User: A phenylalanine on one helix of the target, an inorganic diphosphatase from Bacillales, sits surrounded by leucine and aromatic side chains from a 70-residue minibinder.

Target: MGKVLVFGHKSPDTDAICSAIAFADLKKQLGEDVEAVRLGDLNGETEYVLNHFGVAVPRLVKTVANEVPAVYLVDHNERAQSADDIEDVEVLSVVDHHRIANFETKAPLFYRAEPVGCTATIINKLYKEAAPRF

Starting binder: DALLIEFWRHLGRRPGDFTRDAPVFYILYLLRHYRELSPAVRRAAHAGFVQGYPNDAELLDNLAEIERAN

Predicted starting complex, target first:
């Protein structure tokens, strides 16, 4: 498996940005080549948080198929909220807390959906589930 | 360290300045980086969560778990 990009929805909020960063970190610790990217500009809260934590702002992209054959989605699933060319790449996983709509794949994937207040809560659980393997 | 201490002091004094579910991200940061943080930053994080979210048992339990493991 080559490099994978992970990202939240367009017009991202703190959940979208931080969940992408955290999920990429988890996958890197599991030995995967993953980069967190963003589909839009940060809001003021997100900028404040990343600056104070000394965390690099993810790279802005509009398209993903020119870089990678496959992606991970966090904090969204609907095509209209995702990268412009999302139909041209394989979605390997979705971690999200929103309603599922206008989403289909040709093959099975890891889909983790929970009716919780933010995607980061789900990612915290994924970290704890993976902890024995580190 | 100064920026991290300033952050948690702000979180403790004025949690309403942040999105309601945002403390989960700060717990994720600690889960990943706690062993690398100075004692001063660790103390600031503890104080910030306790002051800002005194009634959030799940959040405080997560914090305590990280502290016990390190």
């Amino acid at each position: 498996m080559g490099k994978v990009l992970v990202f939240g929805h367009k017009s991202p909020d703190t959940d979208a940005i931080c969940s992408a960063i955290a999920f990429a970190d988890l996958k890197k610790q599991l030995g995967e080549d993953v980069e967190a990217v963003r589909l839009g500009d940060l809001n003021g809260e997100t900028e404040y948080v990343l600056n104070h934590f000394g965390v690099a702002v993810p790279r802005l992209v509009k398209t993903v198929a020119n870089e990678v054959p496959a992606v991970y989605l966090v904090d969204h699933n609907e095509r209209a909220q995702s990268a412009d060319d999302i139909e041209d790449v394989e979605v390997l996983s979705v971690v999200d807390h929103h309603r599922i709509a206008n989403f289909e794949t040709k093959a099975p994937l890891f889909y983790r959906a929970e009716p919780v207040g933010c995607t980061a809560t789900i990612i915290n659980k994924l970290y704890k589930e993976a902890a024995p393997r580190f | 360290d100064a920026l991290l201490i300033e952050f948690w002091r702000h979180l403790g004094r004025r949690p309403g300045d942040f999105t309601r579910d945002a403390p989960v991200f700060y717990i994720l940061y600690l889960l990943r980086h706690y062993r690398e943080l100075s004692p001063a930053v660790r103390r600031a994080a503890h104080a910030g969560f306790v002051q800002g979210y005194p009634n959030d048992a799940e959040l405080l339990d997560n914090l305590a778990e990280i502290e016990r493991a390190n």

What is that picture based on?

Reply: The structures, including those contacts around target Phe53, are generated by a model, and the binding effects are computed from them rather than measured. Each variant is compared with the parent, the best design so far.

User: Binder Phe25, in helix 2, lies against target Thr14, Asp15, Cys18 and Ala120. What does p.Phe25Arg do?

Reply: Predicted affinity falls sharply, and no reliable bound arrangement emerges. This partly nonpolar patch probably cannot accommodate a long, charged side chain, despite the nearby aspartate.

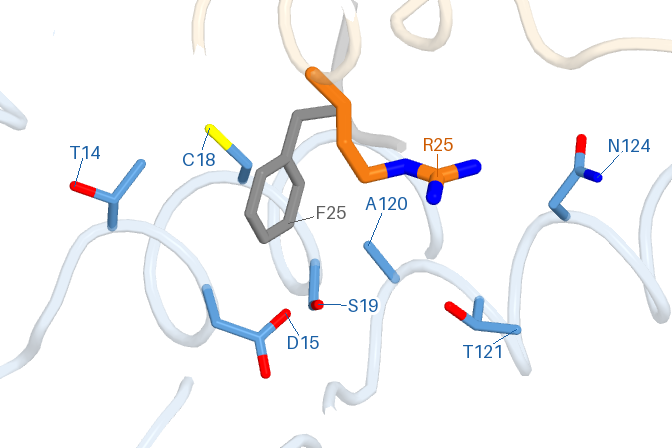
The p.Phe25Arg substitution near target Thr14, Asp15, Cys18 and Ala120, with the old side chain gray, the new one orange and target residues blue. The close-ups each come from a single predicted structure, whose polar contacts are dashed; the text counts only contacts that most of the models share.

User: Binder Asn62, in helix 4, hydrogen-bonds to target Lys128. What about p.Asn62Ser?

Reply: Predicted binding is about the same, so the parent stays. Serine makes the same bond, suggesting that either small polar group serves.

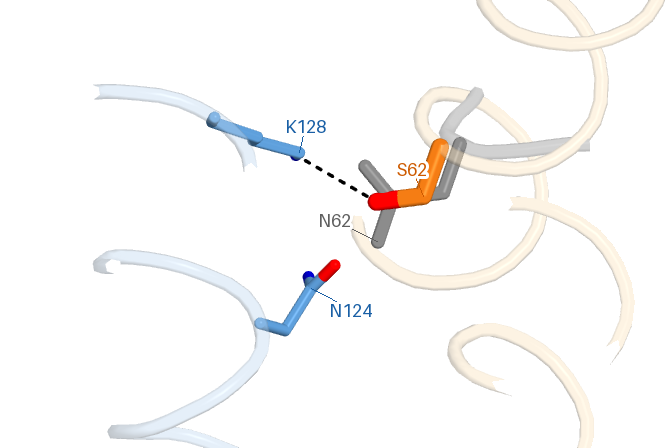
The p.Asn62Ser substitution beside target Asn124 and Lys128.

User: Binder His10, in helix 1, hydrogen-bonds to target Tyr48, while Tyr26, in helix 2, touches target Val49 and Phe53. How does p.His10Phe/p.Tyr26Trp fare?

Reply: It is expected to be a much weaker binder, and its placement is uncertain. Both side chains grow, so crowding is plausible, but this variant cannot separate their effects.

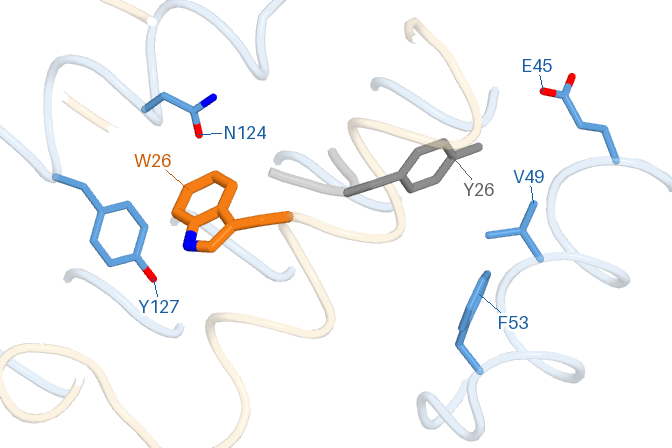
The p.Tyr26Trp substitution near target Glu45, Val49 and Phe53.

User: And p.Leu31Met, where the helix 2 leucine rests on target Tyr127?

Reply: The modelled interaction is essentially as strong, and leucine stays. Methionine lies against target Lys128 instead, apparently an even trade.

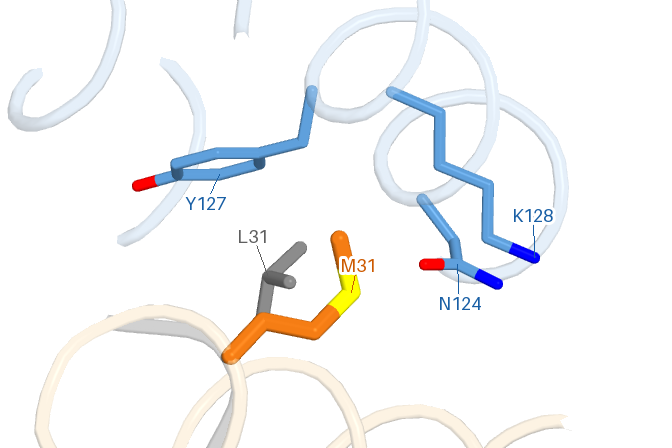
The p.Leu31Met substitution with target Asn124, Tyr127 and Lys128.

User: What about p.His10Trp/p.Arg32Lys? Besides the histidine bonded to target Tyr48, it replaces a helix 2 arginine that forms a salt bridge with target Asp25.

Reply: There is a large predicted loss, with no dependable model of the complex. Lysine keeps the positive charge, which makes the bulky tryptophan the likelier cause, though neither substitution is isolated.

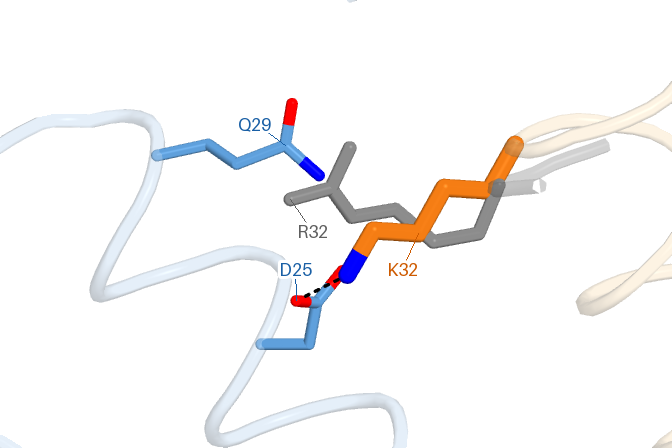
The p.Arg32Lys substitution opposite target Asp25 and Gln29.

User: What does p.His10Phe do alone, at that same contact with target Tyr48?

Reply: It is predicted to weaken binding greatly, again leaving the binder's position unresolved. It could therefore account for the earlier loss alongside p.Tyr26Trp. The site seems to prefer histidine's smaller, polar ring.

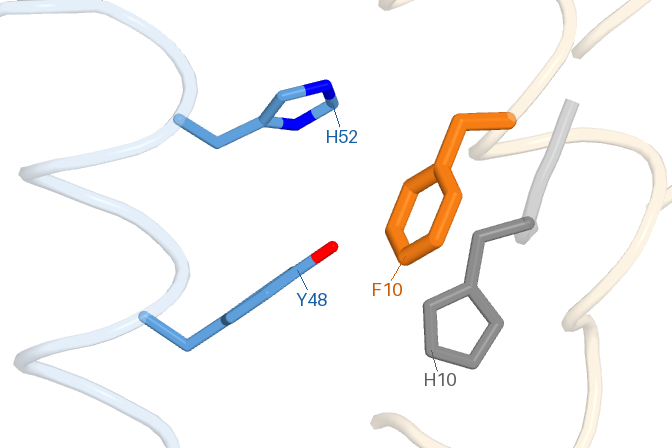
The p.His10Phe substitution near target Tyr48 and His52.

User: Binder Tyr29, in helix 2, touches target Phe53. What happens with p.Tyr29Leu?

Reply: Predicted affinity holds level, so tyrosine stays. Leucine keeps that contact and reaches target Cys18 and Leu50, but some contacts with target Tyr48 and His52 disappear, perhaps offsetting this. The binder's His10 hydrogen bond is among them, so that bond alone probably does not explain why histidine matters.

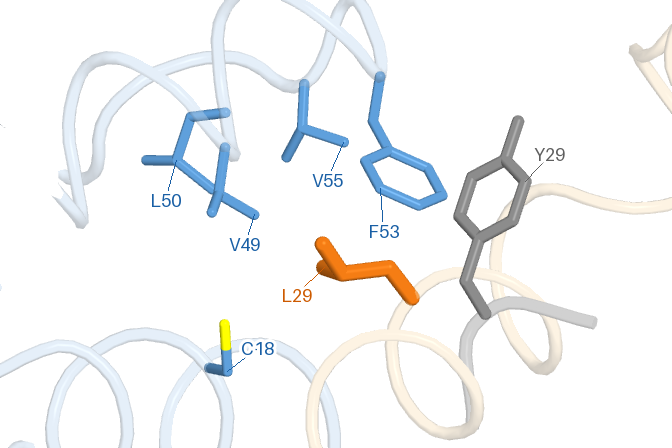
The p.Tyr29Leu substitution among target Cys18, Leu50 and Phe53.

User: Binder Thr19, in a loop, hydrogen-bonds to target Glu45 through backbone and side chain. What if it changes too, in p.Thr19Lys/p.Tyr29Leu?

Reply: There is no clear predicted change, and neither substitution is kept. Lysine forms a salt bridge with Glu45, and leucine meets target Cys18 and Phe53. The charge pair may merely compensate for the lost hydrogen bonds.

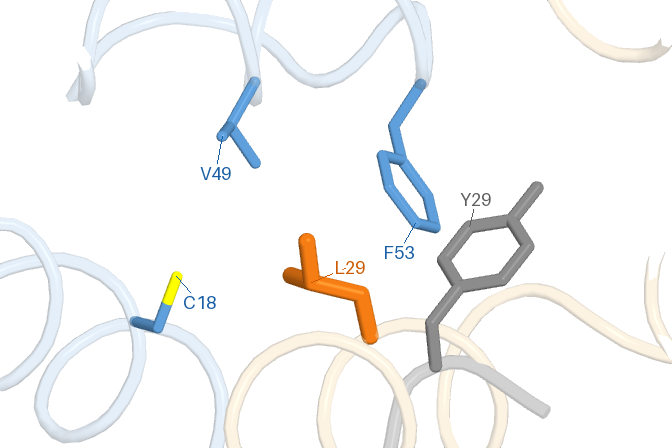
The p.Tyr29Leu substitution beside target Cys18, Val49 and Phe53.

User: What does p.Leu31Arg do in place of the leucine on target Tyr127?

Reply: Predicted affinity rises, and this variant becomes the parent. Arginine hydrogen-bonds to target Asn124 and lies along Lys128, while binder Asn62 switches its bond from Lys128 to Asn124. The new polar contacts, which methionine did not supply, seem to outweigh repulsion between the neighbouring positive charges.

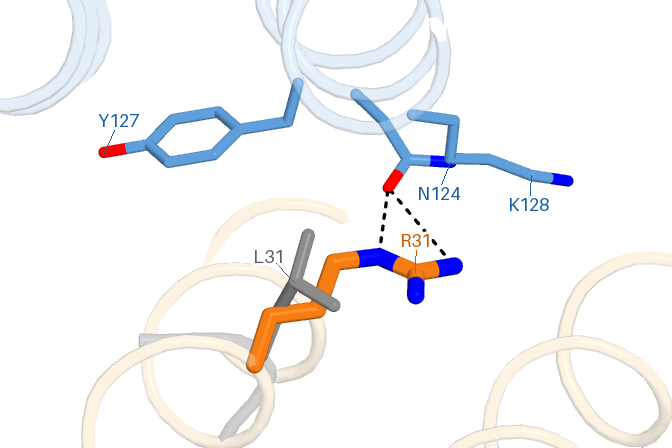
The p.Leu31Arg substitution with target Asn124, Tyr127 and Lys128.

User: Binder Glu6, in helix 1, leans on target His52. How about p.Glu6Gln?

Reply: Modelled binding is much the same, and glutamate remains. Glutamine hydrogen-bonds to His52, which may add little where water competes for the same groups.

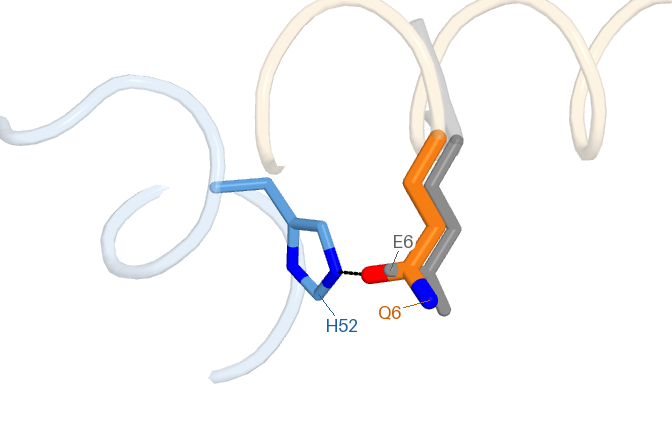
The p.Glu6Gln substitution next to target His52.

User: Binder Asp21, early in helix 2, touches target Gly117 and Cys118, and His10 still bonds to target Tyr48. What comes of p.His10Gln/p.Asp21Tyr?

Reply: The modelled interaction gets much weaker. Glutamine finds no lasting partner, tyrosine sits against target Glu45, Tyr48 and Val49, and helix 1 loses contacts with His52 and Tyr48. This suggests a shifted binder, for which either substitution could be responsible.

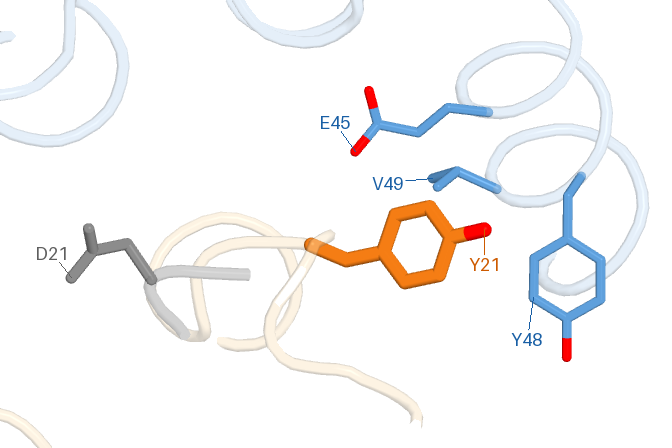
The p.Asp21Tyr substitution near target Glu45, Tyr48 and Val49, with the parent overlaid on the variant's pose.

User: And p.Asp21Ala/p.Phe25Leu? That aspartate meets target Gly117 and Cys118, and the phenylalanine now touches target Asp15, Cys18, Ser19 and Ala120.

Reply: This is a predicted gain, and both substitutions carry forward. Alanine keeps the Cys118 contact, while leucine fits against target Thr14, Cys18 and Ala120. Removing a negative charge near the acidic target residues may help, as may leucine's fit, but the credit cannot be divided.

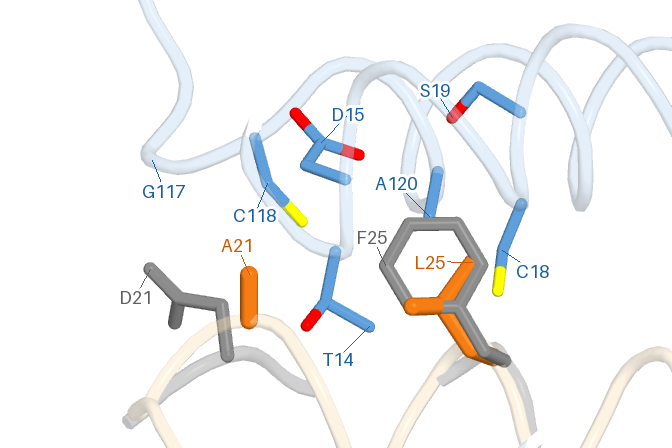
The p.Asp21Ala/p.Phe25Leu substitutions among target Thr14, Cys18, Cys118 and Ala120.

User: Binder Ala21 touches target Cys118, and Leu28, in mid-helix, meets target Ala120, Ile123, Asn124 and Tyr127. What about p.Ala21Thr/p.Leu28Pro?

Reply: Predicted affinity drops steeply, and the binder has no trustworthy placement. Proline lacks the backbone hydrogen needed for helical bonding and probably distorts helix 2, although threonine may contribute.

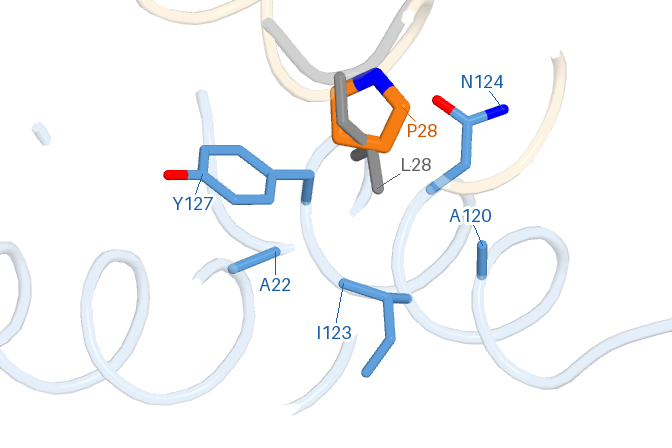
The p.Leu28Pro substitution near target Ala120, Ile123, Asn124 and Tyr127, with the variant overlaid on the parent's pose.

User: What does p.Tyr26Ala do, given that the tyrosine rests on target Val49 and Phe53?

Reply: It is expected to be a much stronger binder and becomes the parent. Alanine only grazes Phe53. Elsewhere, binder Glu6 hydrogen-bonds to target His52, Ala21 moves to target Thr14, and Val24 reaches target Cys118. Alanine's own contact does not explain the gain; removing a bulky ring may let the helices settle better.

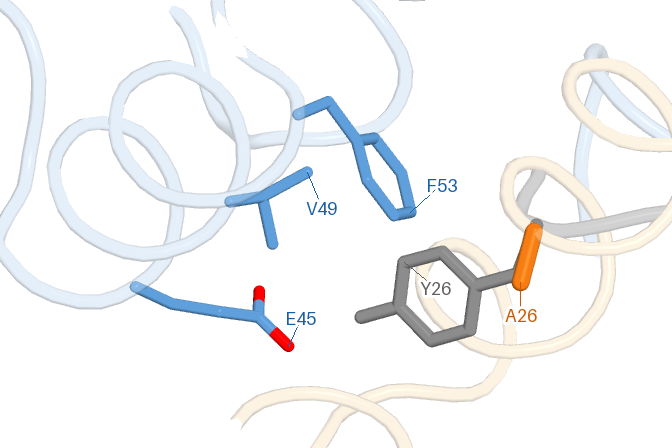
The p.Tyr26Ala substitution beside target Glu45, Val49 and Phe53.

User: Binder Leu25 now touches target Cys18 and Ala120, and Leu28 touches target Ile123, Asn124 and Tyr127. How does p.Leu25Tyr/p.Leu28Ile compare?

Reply: It is predicted to strengthen binding, and both substitutions are kept. Tyrosine spans target Cys18 and Phe53, while isoleucine adds target Ala22 and Ala120 to leucine's contacts. Binder Arg32 also gains a hydrogen bond to target Gln29. Together they may fill the space between the target's helices more closely.

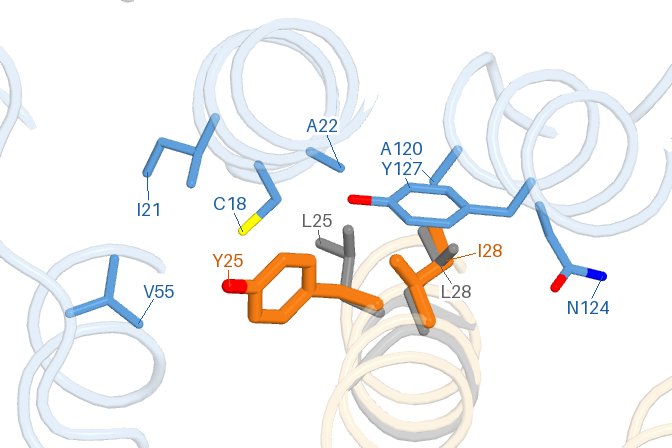
The p.Leu25Tyr/p.Leu28Ile substitutions among target Cys18, Ala22, Ala120 and Tyr127.

User: Binder Arg20, at the start of helix 2, touches target Cys118. What about p.Arg20Val/p.Ile28Leu, which also replaces the isoleucine reaching target Ala22?

Reply: Predicted affinity hardly moves, so the parent stands. Valine keeps the Cys118 contact, and leucine loses Ala22 but retains its other partners. Either branched hydrophobic residue seems acceptable at binder position 28.

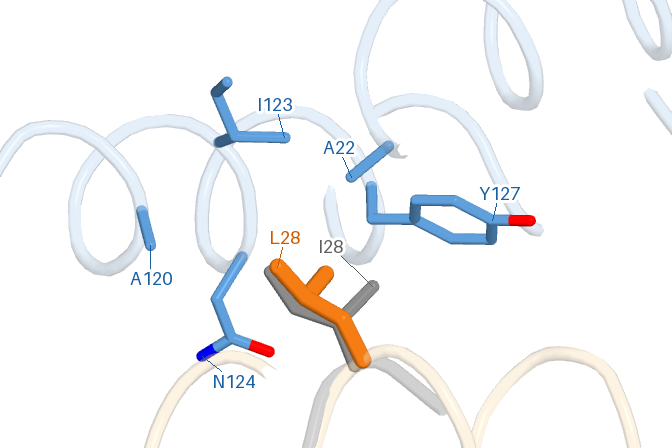
The p.Ile28Leu substitution near target Ala22, Ala120, Ile123 and Tyr127.

User: Binder Leu3, in helix 1, lies against target His52. What does p.Leu3Arg do?

Reply: The modelled interaction is about as strong, and leucine stays. Arginine also rests on His52, presumably because this peripheral position tolerates a charge.

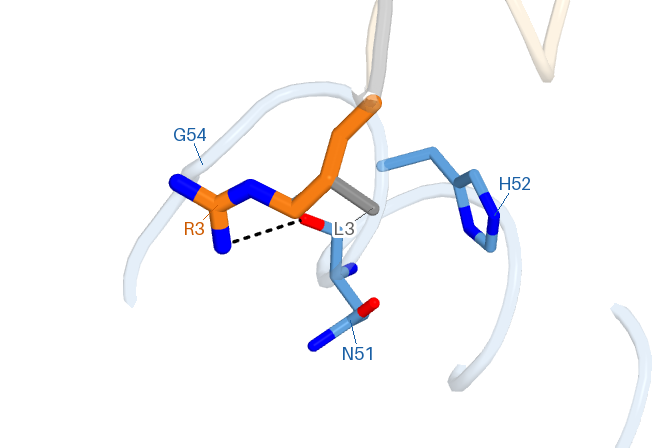
The p.Leu3Arg substitution beside target Asn51, His52 and Gly54.

User: Where does that leave the design?

Reply: The best overall carries p.Asp21Ala/p.Phe25Tyr/p.Tyr26Ala/p.Leu28Ile/p.Leu31Arg. It is expected to be a much stronger binder than the starting design, and its interface is modelled with confidence.

Final binder: DALLIEFWRHLGRRPGDFTRAAPVYAIIYLRRHYRELSPAVRRAAHAGFVQGYPNDAELLDNLAEIERAN

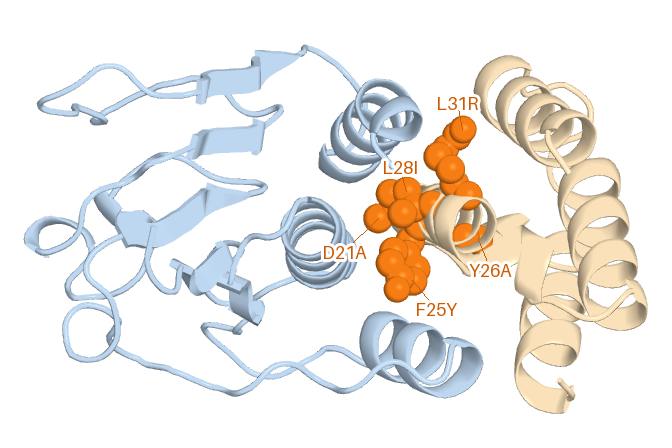
The final complex, with the target pale blue, the binder pale orange and side chains that differ from the start as orange spheres.

User: What does this target want from a binder?

Reply: The predictions favor a hydrophobic core, with binder Leu4, Phe7, Trp8, Tyr25 and Tyr29 around target Phe53, and isoleucine or leucine at 28 against target Ala120, Ile123 and Tyr127. Binder position 25 suits an aromatic residue or leucine, and 26 suits alanine. So may 21, though that evidence comes from a paired substitution.

Around this core they favor polar partners: binder His10 with target Tyr48, Arg31 with target Asn124, and the retained contacts of Thr19 with target Glu45 and Arg32 with target Asp25. Binder positions 3, 6 and 62 tolerate the alternatives tried. The predictions argue against arginine at 25, larger rings at 10, bulk at 26 and, probably, proline within helix 2.